On the Imm33-like domain-containing protein from Chromobacterium, the surface our binder covers is a patch of beta strands bordered by loops. It mixes aromatic and aliphatic side chains with polar and charged ones. The binder is a 79-residue helical miniprotein that meets this patch mainly with its first and third helices.

The target sequence: MQNSQEQIEICQKYSSEIIAPDDGEMIAIALETIGQLPIRGIRTFKQDGDNISWFFYCGDFSEAPDFFKPMHLSHLNEYLPEVMKYLCLEPGYKFMVDPYGFEDVWKEI

The starting binder: NEKEEYKKAALIFIYALYAIVSKMQKAGVSAEDILSFLDKVQEEKKEAADKASGHEERALEYIIQHTILLKAKVILKNQ

Modelled complex:
């Protein structure tokens, strides 16, 4: 995925380095939560052999083993177009957003 | 300062945890055994967080969150 102007602007706004996901990277998404609010994202660190850094879910988090499903990054826009602008935020960043103008983006570490 | 030292320690722990799991996977340790190990880490950190306050508690909660997400990565890789 090529960096968009909006992705660059979000990284600049929140003082993040611009770190695009790797080609062919997967994401983890809680598909059954789509439609709930707020929309949430967490970018984790990757180790050798990892193919996932981003986690997305809506509403409340669940530890259920089937809560997250893997998805090719190329399909993410079809399911959660609202999160695409955040994709270049460096690992360690989190966000929460809703369609009514709420946006909270931060790096915990 | 104390805030920054707790944040640094949390990051070091998380990186070490990710590296340990990667090595376990390369060595052929089963997903079940890796998840059992991570469950123990999570419980130990929950117990420590219950006894902590301030910056230490927040750092432990951050470790717990990343332990849970690492469990999710192990589950997803095993599918």
């Amino acid at each position: 995925m090529q960096n968009s102007q909006e992705q660059i602007e979000i990284c600049q706004k929140y003082s993040s380095e611009i770190i695009a996901p790797d080609d062919g990277e997967m994401i983890a998404i809680a598909l059954e939560t789509i439609g709930q609010l707020p929309i949430r994202g967490i970018r984790t660190f990757k180790q050798d052999g990892d193919n996932i850094s981003w986690f997305f879910y809506c509403g409340d988090f669940s530890e259920a083993p089937d809560f997250f499903k893997p998805m090719h990054l190329s399909h993410l826009n079809e399911y959660l177009p609202e999160v695409m602008k955040y994709l270049c935020l460096e690992p360690g960043y989190k966000f929460m957003v809703d369609p009514y103008g709420f946006e909270d983006v931060w790096k915990e570490i | 300062n104390e805030k920054e030292e707790y944040k640094k320690a949390a990051l070091i722990f998380i990186y070490a945890l990710y590296a340990i799991v990667s090595k376990m996977q390369k060595a052929g340790v089963s997903a079940e055994d890796i998840l059992s190990f991570l469950d123990k880490v999570q419980e130990e950190k929950k117990e420590a967080a219950d006894k902590a306050s301030g910056h230490e508690e927040r750092a432990l909660e951050y470790i717990i969150q990343h332990t849970i997400l690492l469990k999710a990565k192990v589950i997803l890789k095993n599918q």

All structures here are predictions, and every description of binding comes from a computed assessment of their interfaces, not from a measurement. Each variant is compared with the template, meaning the best design up to that point, which at first is the starting binder.

Lys26His, on helix 1, leaves predicted binding about the same. The lysine forms a salt bridge with Asp48 in a target loop, whereas histidine finds no lasting partner. That ion pair apparently contributes little, and the template keeps its lysine.

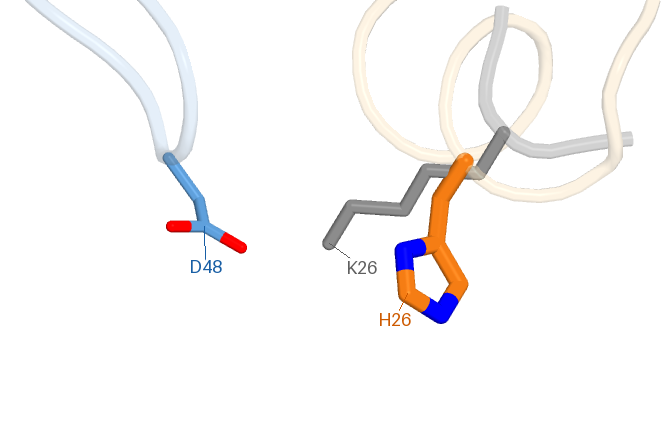
Lys26His beside target Asp48, with the old side chain in gray, the new one in orange and the target residue in blue. Dashes in these pictures mark polar contacts in a single prediction; some don't hold up in repeat predictions, and the text doesn't count them.

With Leu76Pro, near the end of helix 3, predicted binding is far weaker. Leucine rests against target Ile52, Phe68, Lys69 and Pro70, while the proline variant cannot be placed reliably on the target. Proline lacks a backbone amide hydrogen, so it probably disturbs the helix as well as removing nonpolar bulk.

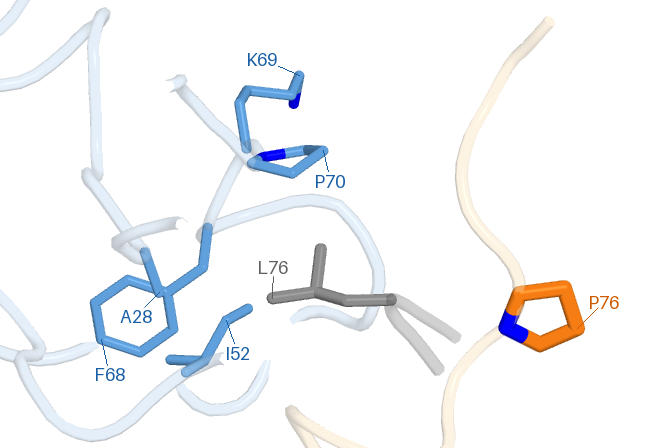
Leu76Pro laid onto the template's pose, near target Ile52, Phe68, Lys69 and Pro70.

One residue earlier, Ile75Val makes no appreciable difference to predicted binding. Isoleucine leans on Pro65 in a target loop, and valine, a methyl group shorter, only grazes it. Close packing seems optional here, and Ile75 stays.

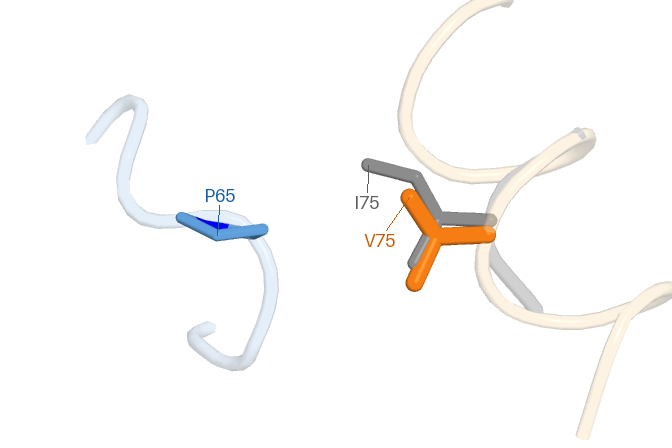
Ile75Val next to target Pro65.

Leu76Ile is predicted to boost binding and becomes the template. Isoleucine keeps the contacts with target Ile52 and Pro70 but gives up Phe68 and Lys69. Binder Ala72 shifts from target Phe55 to Phe68, and binder Gln65 gains target Phe61, while binder Leu11 and Leu69 lose target Phe45 and Thr44, respectively. Since leucine and isoleucine are the same size, the benefit may come from a shape that lets the helix settle differently.

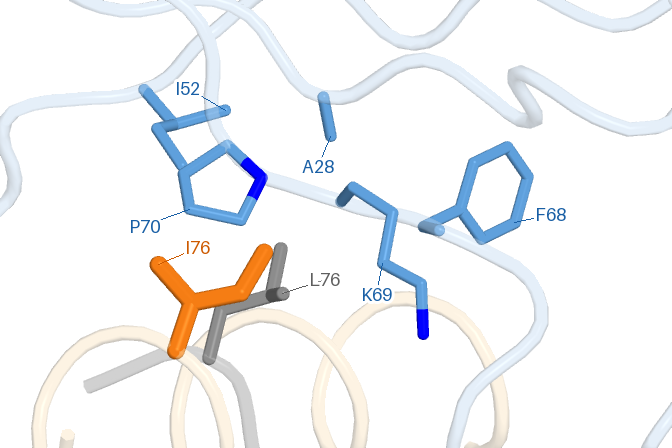
Leu76Ile among target Ala28, Ile52, Phe68, Lys69 and Pro70.

Predicted binding is much weaker after Gln65Trp, in the middle of helix 3. Glutamine lies against target Ile42 and Phe61 and hydrogen bonds to target Lys94. With tryptophan, no dependable arrangement of the complex emerges. The indole cannot replace the amide oxygen as an acceptor, and it is probably too large for the space.

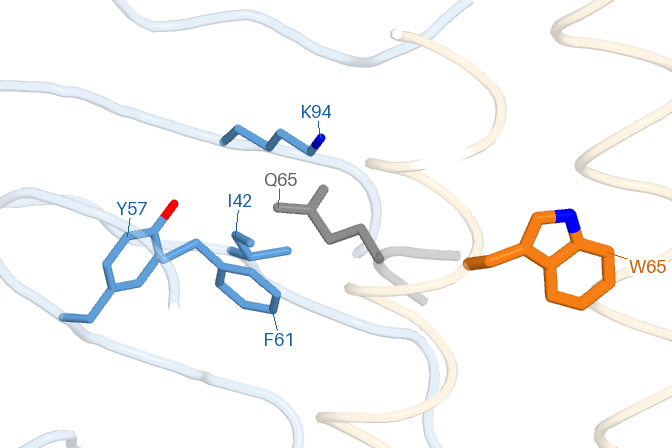
Gln65Trp overlaid on the template's pose, with target Ile42, Tyr57, Phe61 and Lys94.

A turn along the helix, Ile68Leu is roughly neutral for predicted binding. Either side chain sits against target Phe61 and Glu63. Binder Leu69 regains target Thr44, while binder Gln42 loses its hydrogen bond to Glu63 and binder Gln65 slips off Phe61. This loop seems to accept both shapes, and the template is unchanged.

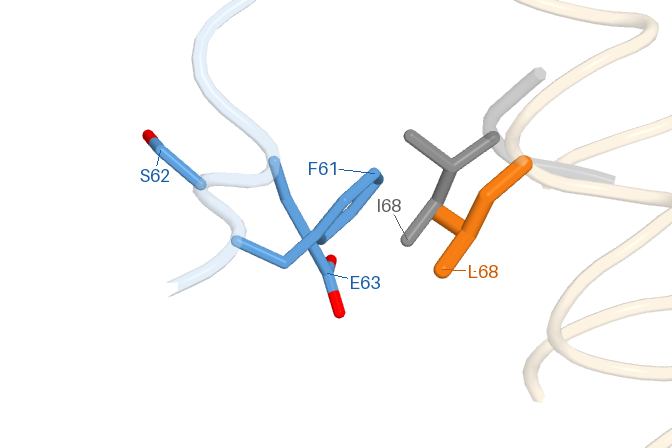
Ile68Leu alongside target Phe61, Ser62 and Glu63.

Lys73Glu, also on helix 3, is predicted to diminish binding sharply. On the target, the lysine hydrogen bonds to Thr44 and the backbones of Phe45 and Ile52, pairs with Asp50 and lies against Phe55. Glutamate loses all of this and brings a negative charge close to Asp50. The site appears suited to a positively charged donor, and new contacts from binder Leu11 and His66 do not compensate.

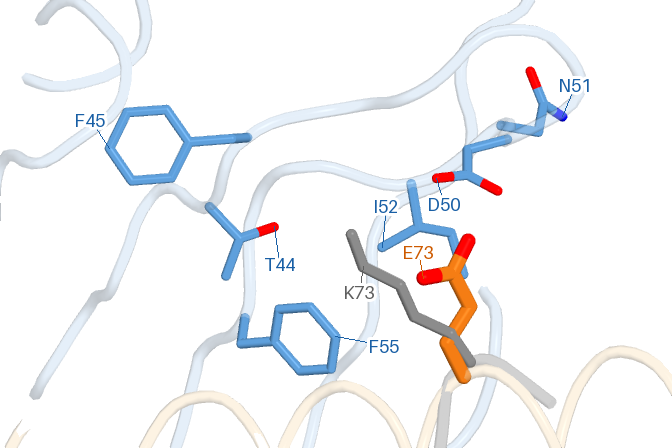
Lys73Glu with target Thr44, Phe45, Asp50, Ile52 and Phe55.

For Leu69Tyr, predicted binding is weaker. This helix 3 leucine sits in a hydrophobic cluster formed by target Ile42, Phe55, Phe61 and Phe68. Tyrosine touches all of them and adds target Thr44, so the contacts alone do not explain the drop. A flat, rigid ring may fit less comfortably than a branched chain.

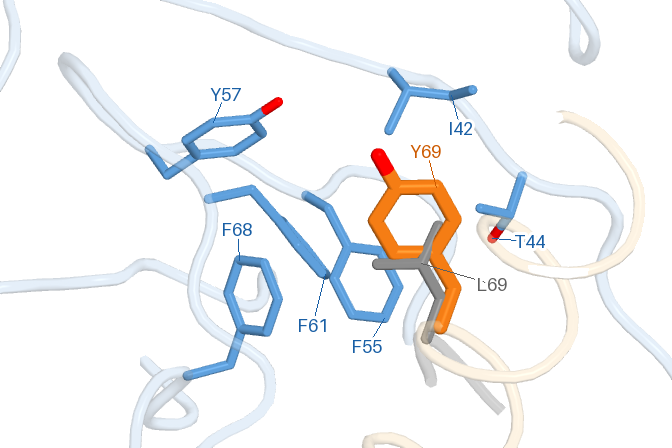
Leu69Tyr amid target Ile42, Thr44, Phe55, Phe61 and Phe68.

Gln65Pro is predicted to diminish binding severely. Where glutamine reaches target Ile42, Phe61 and Lys94, the proline variant yields no trustworthy bound structure. Proline cannot offer the same hydrogen bond, and in mid-helix it likely distorts the backbone that positions the neighboring side chains.

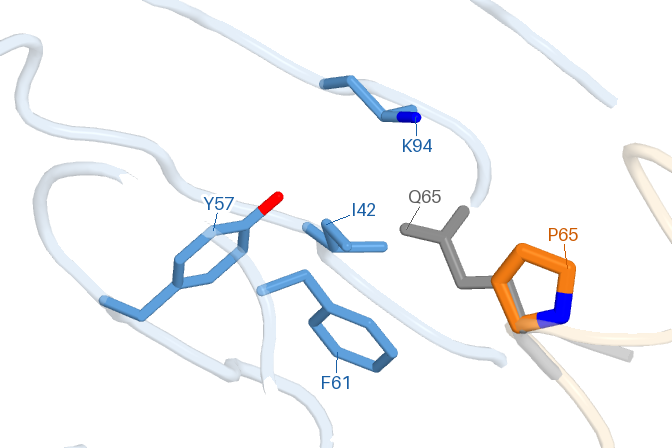
Gln65Pro near target Ile42, Tyr57, Phe61 and Lys94.

Leu69Phe gives weaker predicted binding. The ring retains target Ile42, Phe55 and Phe68 and picks up Thr44, but both it and binder Gln65 lose touch with target Phe61. Because phenylalanine and tyrosine both fall short, the ring is a likelier cause than tyrosine's hydroxyl.

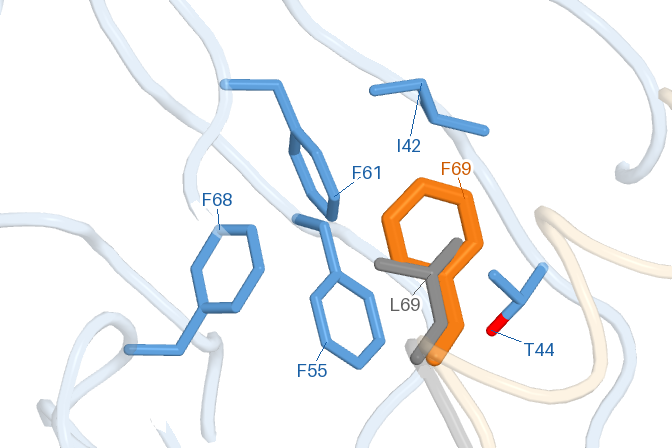
Leu69Phe with target Ile42, Thr44, Phe55, Phe61 and Phe68.

Near the binder's C-terminus, Lys77Arg leaves predicted binding essentially level. Both side chains merely brush Gly49 in a target loop, so arginine's extra hydrogen-bonding capacity seems to go unused. The mutation is not carried forward.

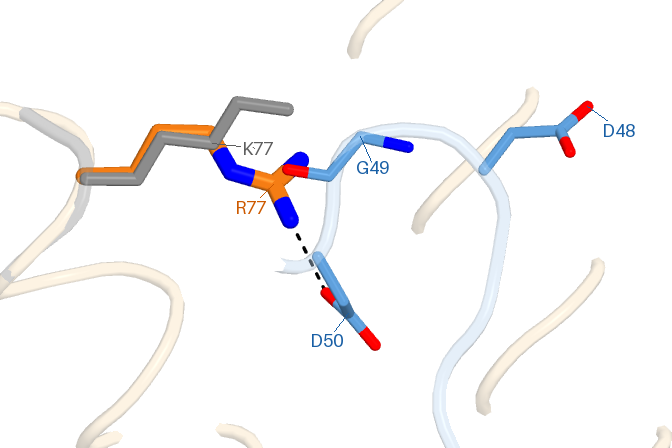
Lys77Arg beside target Asp48, Gly49 and Asp50.

Predicted binding is far weaker with Ile76Val. Valine still meets target Ile52 and Pro70, and the only contact lost is between binder Ser22 and target Gln47, which hardly accounts for so large an effect. One plausible reading is that the smaller side chain reaches the same neighbors but fills the space between them poorly.

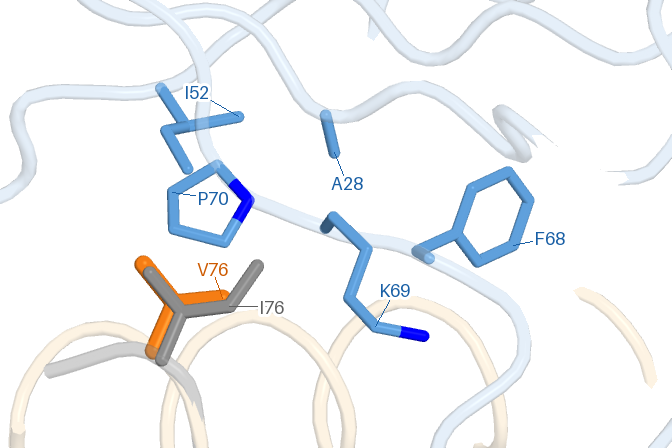
Ile76Val among target Ala28, Ile52, Phe68, Lys69 and Pro70.

Leu69His is predicted to diminish binding greatly. Histidine contacts target Ile42, Thr44 and Phe55 but loses leucine's hold on Phe61 and Phe68. It brings a ring that is also polar, and the cost of burying its nitrogens in a hydrophobic cluster may be why it fares worse than phenylalanine or tyrosine.

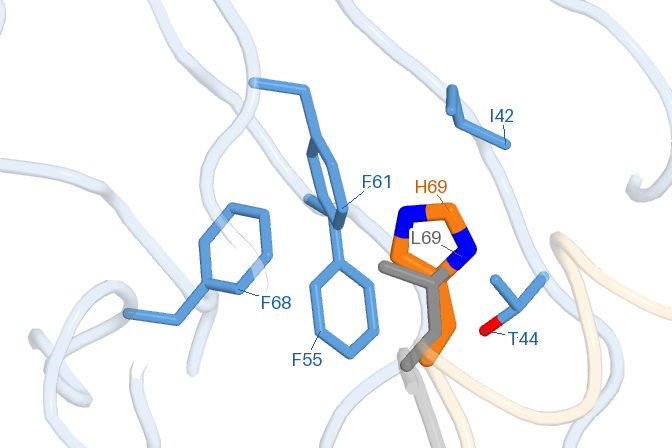
Leu69His near target Ile42, Thr44, Phe55, Phe61 and Phe68.

With Leu69Ala, predicted binding is much weaker too. Of leucine's partners on the target, the lone methyl group reaches only Phe55, presumably leaving the cluster underfilled. New contacts from binder Lys7, Ile14 and Tyr62 do not make up for it, and Leu69 remains.

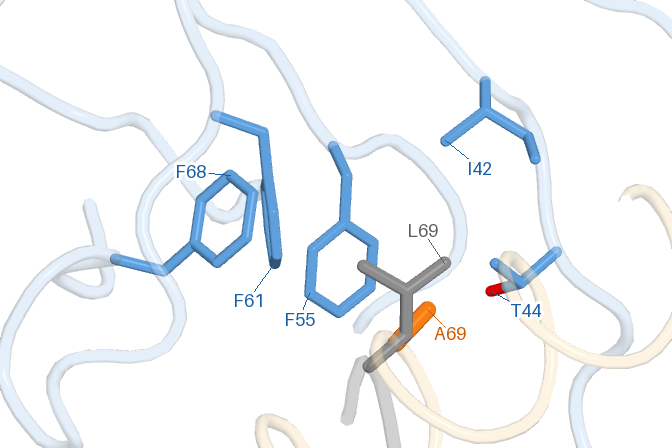
Leu69Ala amid target Ile42, Thr44, Phe55, Phe61 and Phe68.

Lys77Gly has little effect on predicted binding. Removing the side chain costs only a glancing contact with target Gly49, and glycine's flexibility is probably tolerable so near the end of the chain. The template retains lysine.

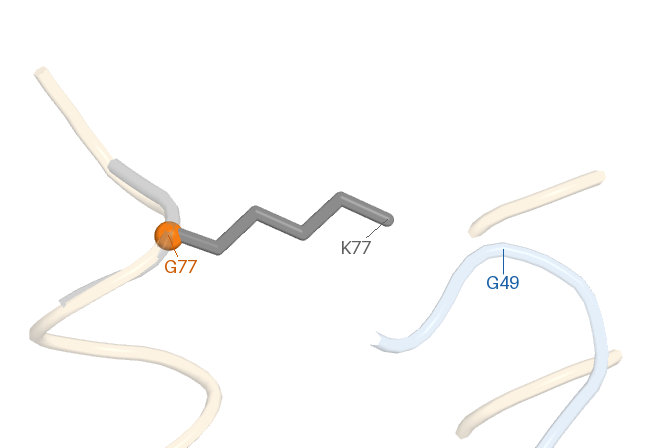
Lys77Gly next to target Gly49.

On helix 2, Lys46Asn keeps predicted binding about where it is. Lysine only skims target Glu63, and the shorter asparagine makes no consistent contact. Despite their opposite charges, the original pair seems to offer little to lose, and the template stands.

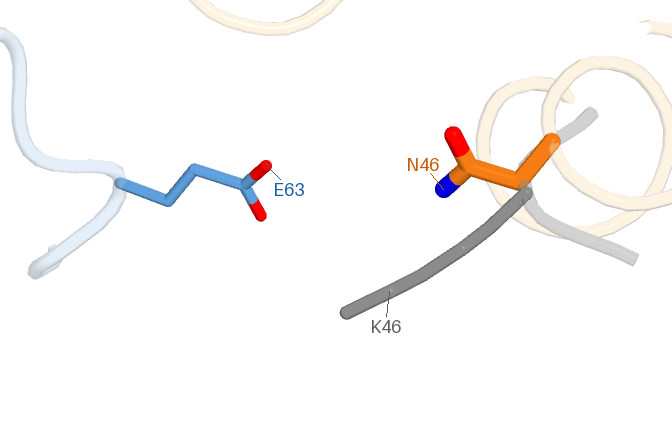
Lys46Asn beside target Glu63.

Ile76Gln makes predicted binding far weaker. Glutamine still lies against target Ile52 and Pro70, but binder Ile75 loses target Pro65, and binder Ala72 moves from target Phe68 back to Phe55. A polar amide is likely a poor match for these nonpolar partners and may unsettle the end of the helix.

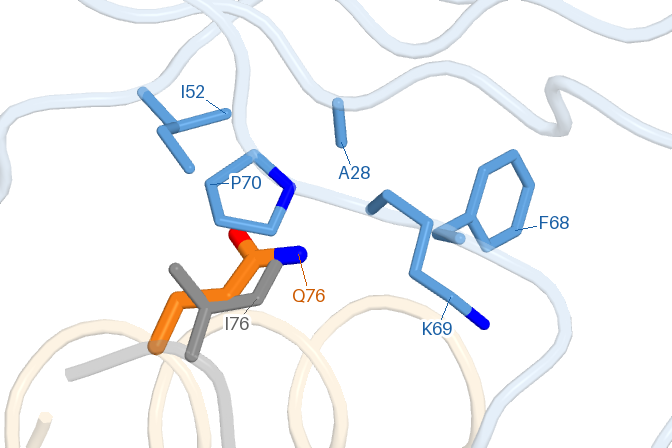
Ile76Gln with target Ala28, Ile52, Phe68, Lys69 and Pro70.

Tyr18Gly, on helix 1, is predicted to boost binding and joins Leu76Ile in the template. Tyrosine presses against target Gln47, which glycine scarcely reaches. However, the backbone of binder Tyr15 now hydrogen bonds to Gln47, and binder Ser22 trades its packing against that residue for a hydrogen bond to the backbone of target Asp48. Removing the ring may let helix and loop fit together well enough to outweigh glycine's low helix propensity.

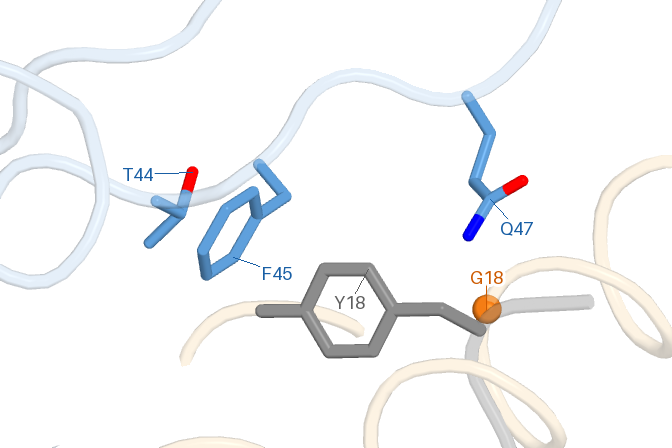
Tyr18Gly near target Thr44, Phe45 and Gln47.

With Tyr62Asn, early in helix 3, predicted binding is stronger, and the mutation is kept. Tyrosine rests on Glu108 and Ile109 at the target's C-terminus. Asparagine gives up Ile109 but stays against Glu108, hydrogen bonding to both it and target Lys94. Binder Arg58 gains a salt bridge with Glu108, binder Ile14 takes up Ile109, and binder Lys7 hydrogen bonds to the backbone of target Lys107. A compact amide, able to both donate and accept, seems well suited to this charged edge.

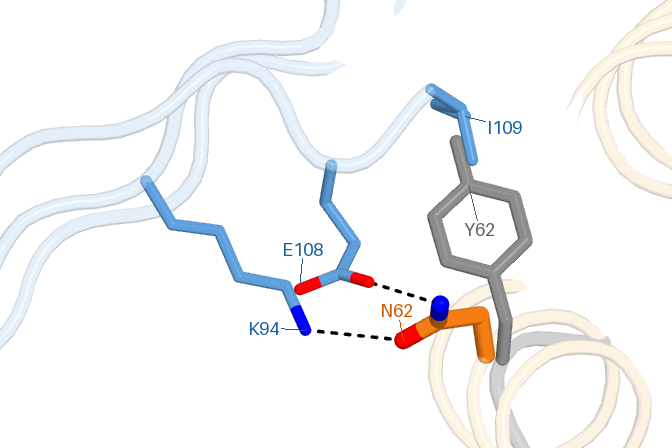
Tyr62Asn with target Lys94, Glu108 and Ile109.

The top-ranked design in the series is therefore Tyr18Gly/Tyr62Asn/Leu76Ile. Its predicted binding is far stronger than that of the starting binder, and its interface is modeled with confidence.

Its sequence: NEKEEYKKAALIFIYALGAIVSKMQKAGVSAEDILSFLDKVQEEKKEAADKASGHEERALENIIQHTILLKAKVIIKNQ

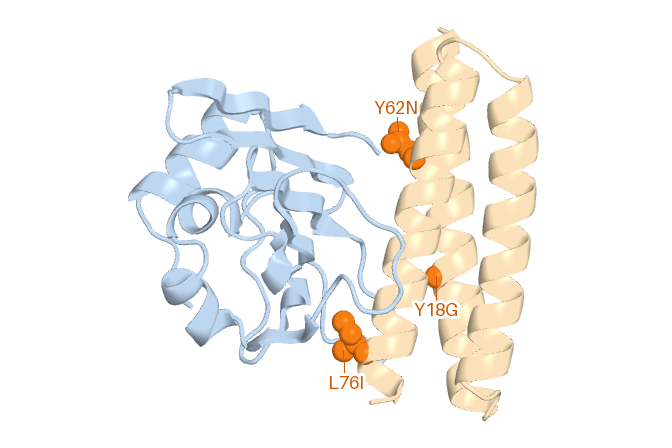
The whole final complex, with the target in pale blue, the binder in pale orange and Tyr18Gly/Tyr62Asn/Leu76Ile marked by orange spheres.

The predictions favor a binder anchored by helix 3, with closely fitted aliphatic side chains. At position 69 they prefer leucine against target Ile42, Phe55, Phe61 and Phe68, and at position 76 isoleucine against target Ile52 and Pro70. They also favor keeping binder Lys73, whose charged tip meets target Asp50 and nearby backbone, and binder Gln65, which reaches target Lys94, although only drastic replacements were tried at those positions.

Around that anchor, smaller residues are favored over tyrosine: glycine at binder position 18, opposite the target's Gln47 loop, and asparagine at 62, between target Lys94 and Glu108. Binder positions 26, 46 and 77 tolerate the mutations tried, and 68 and 75 accept similar aliphatic residues. The changes to avoid, according to the predictions, are proline at 65 or 76, tryptophan at 65, a negative charge at 73, a ring or alanine at 69, and a smaller or polar side chain at 76.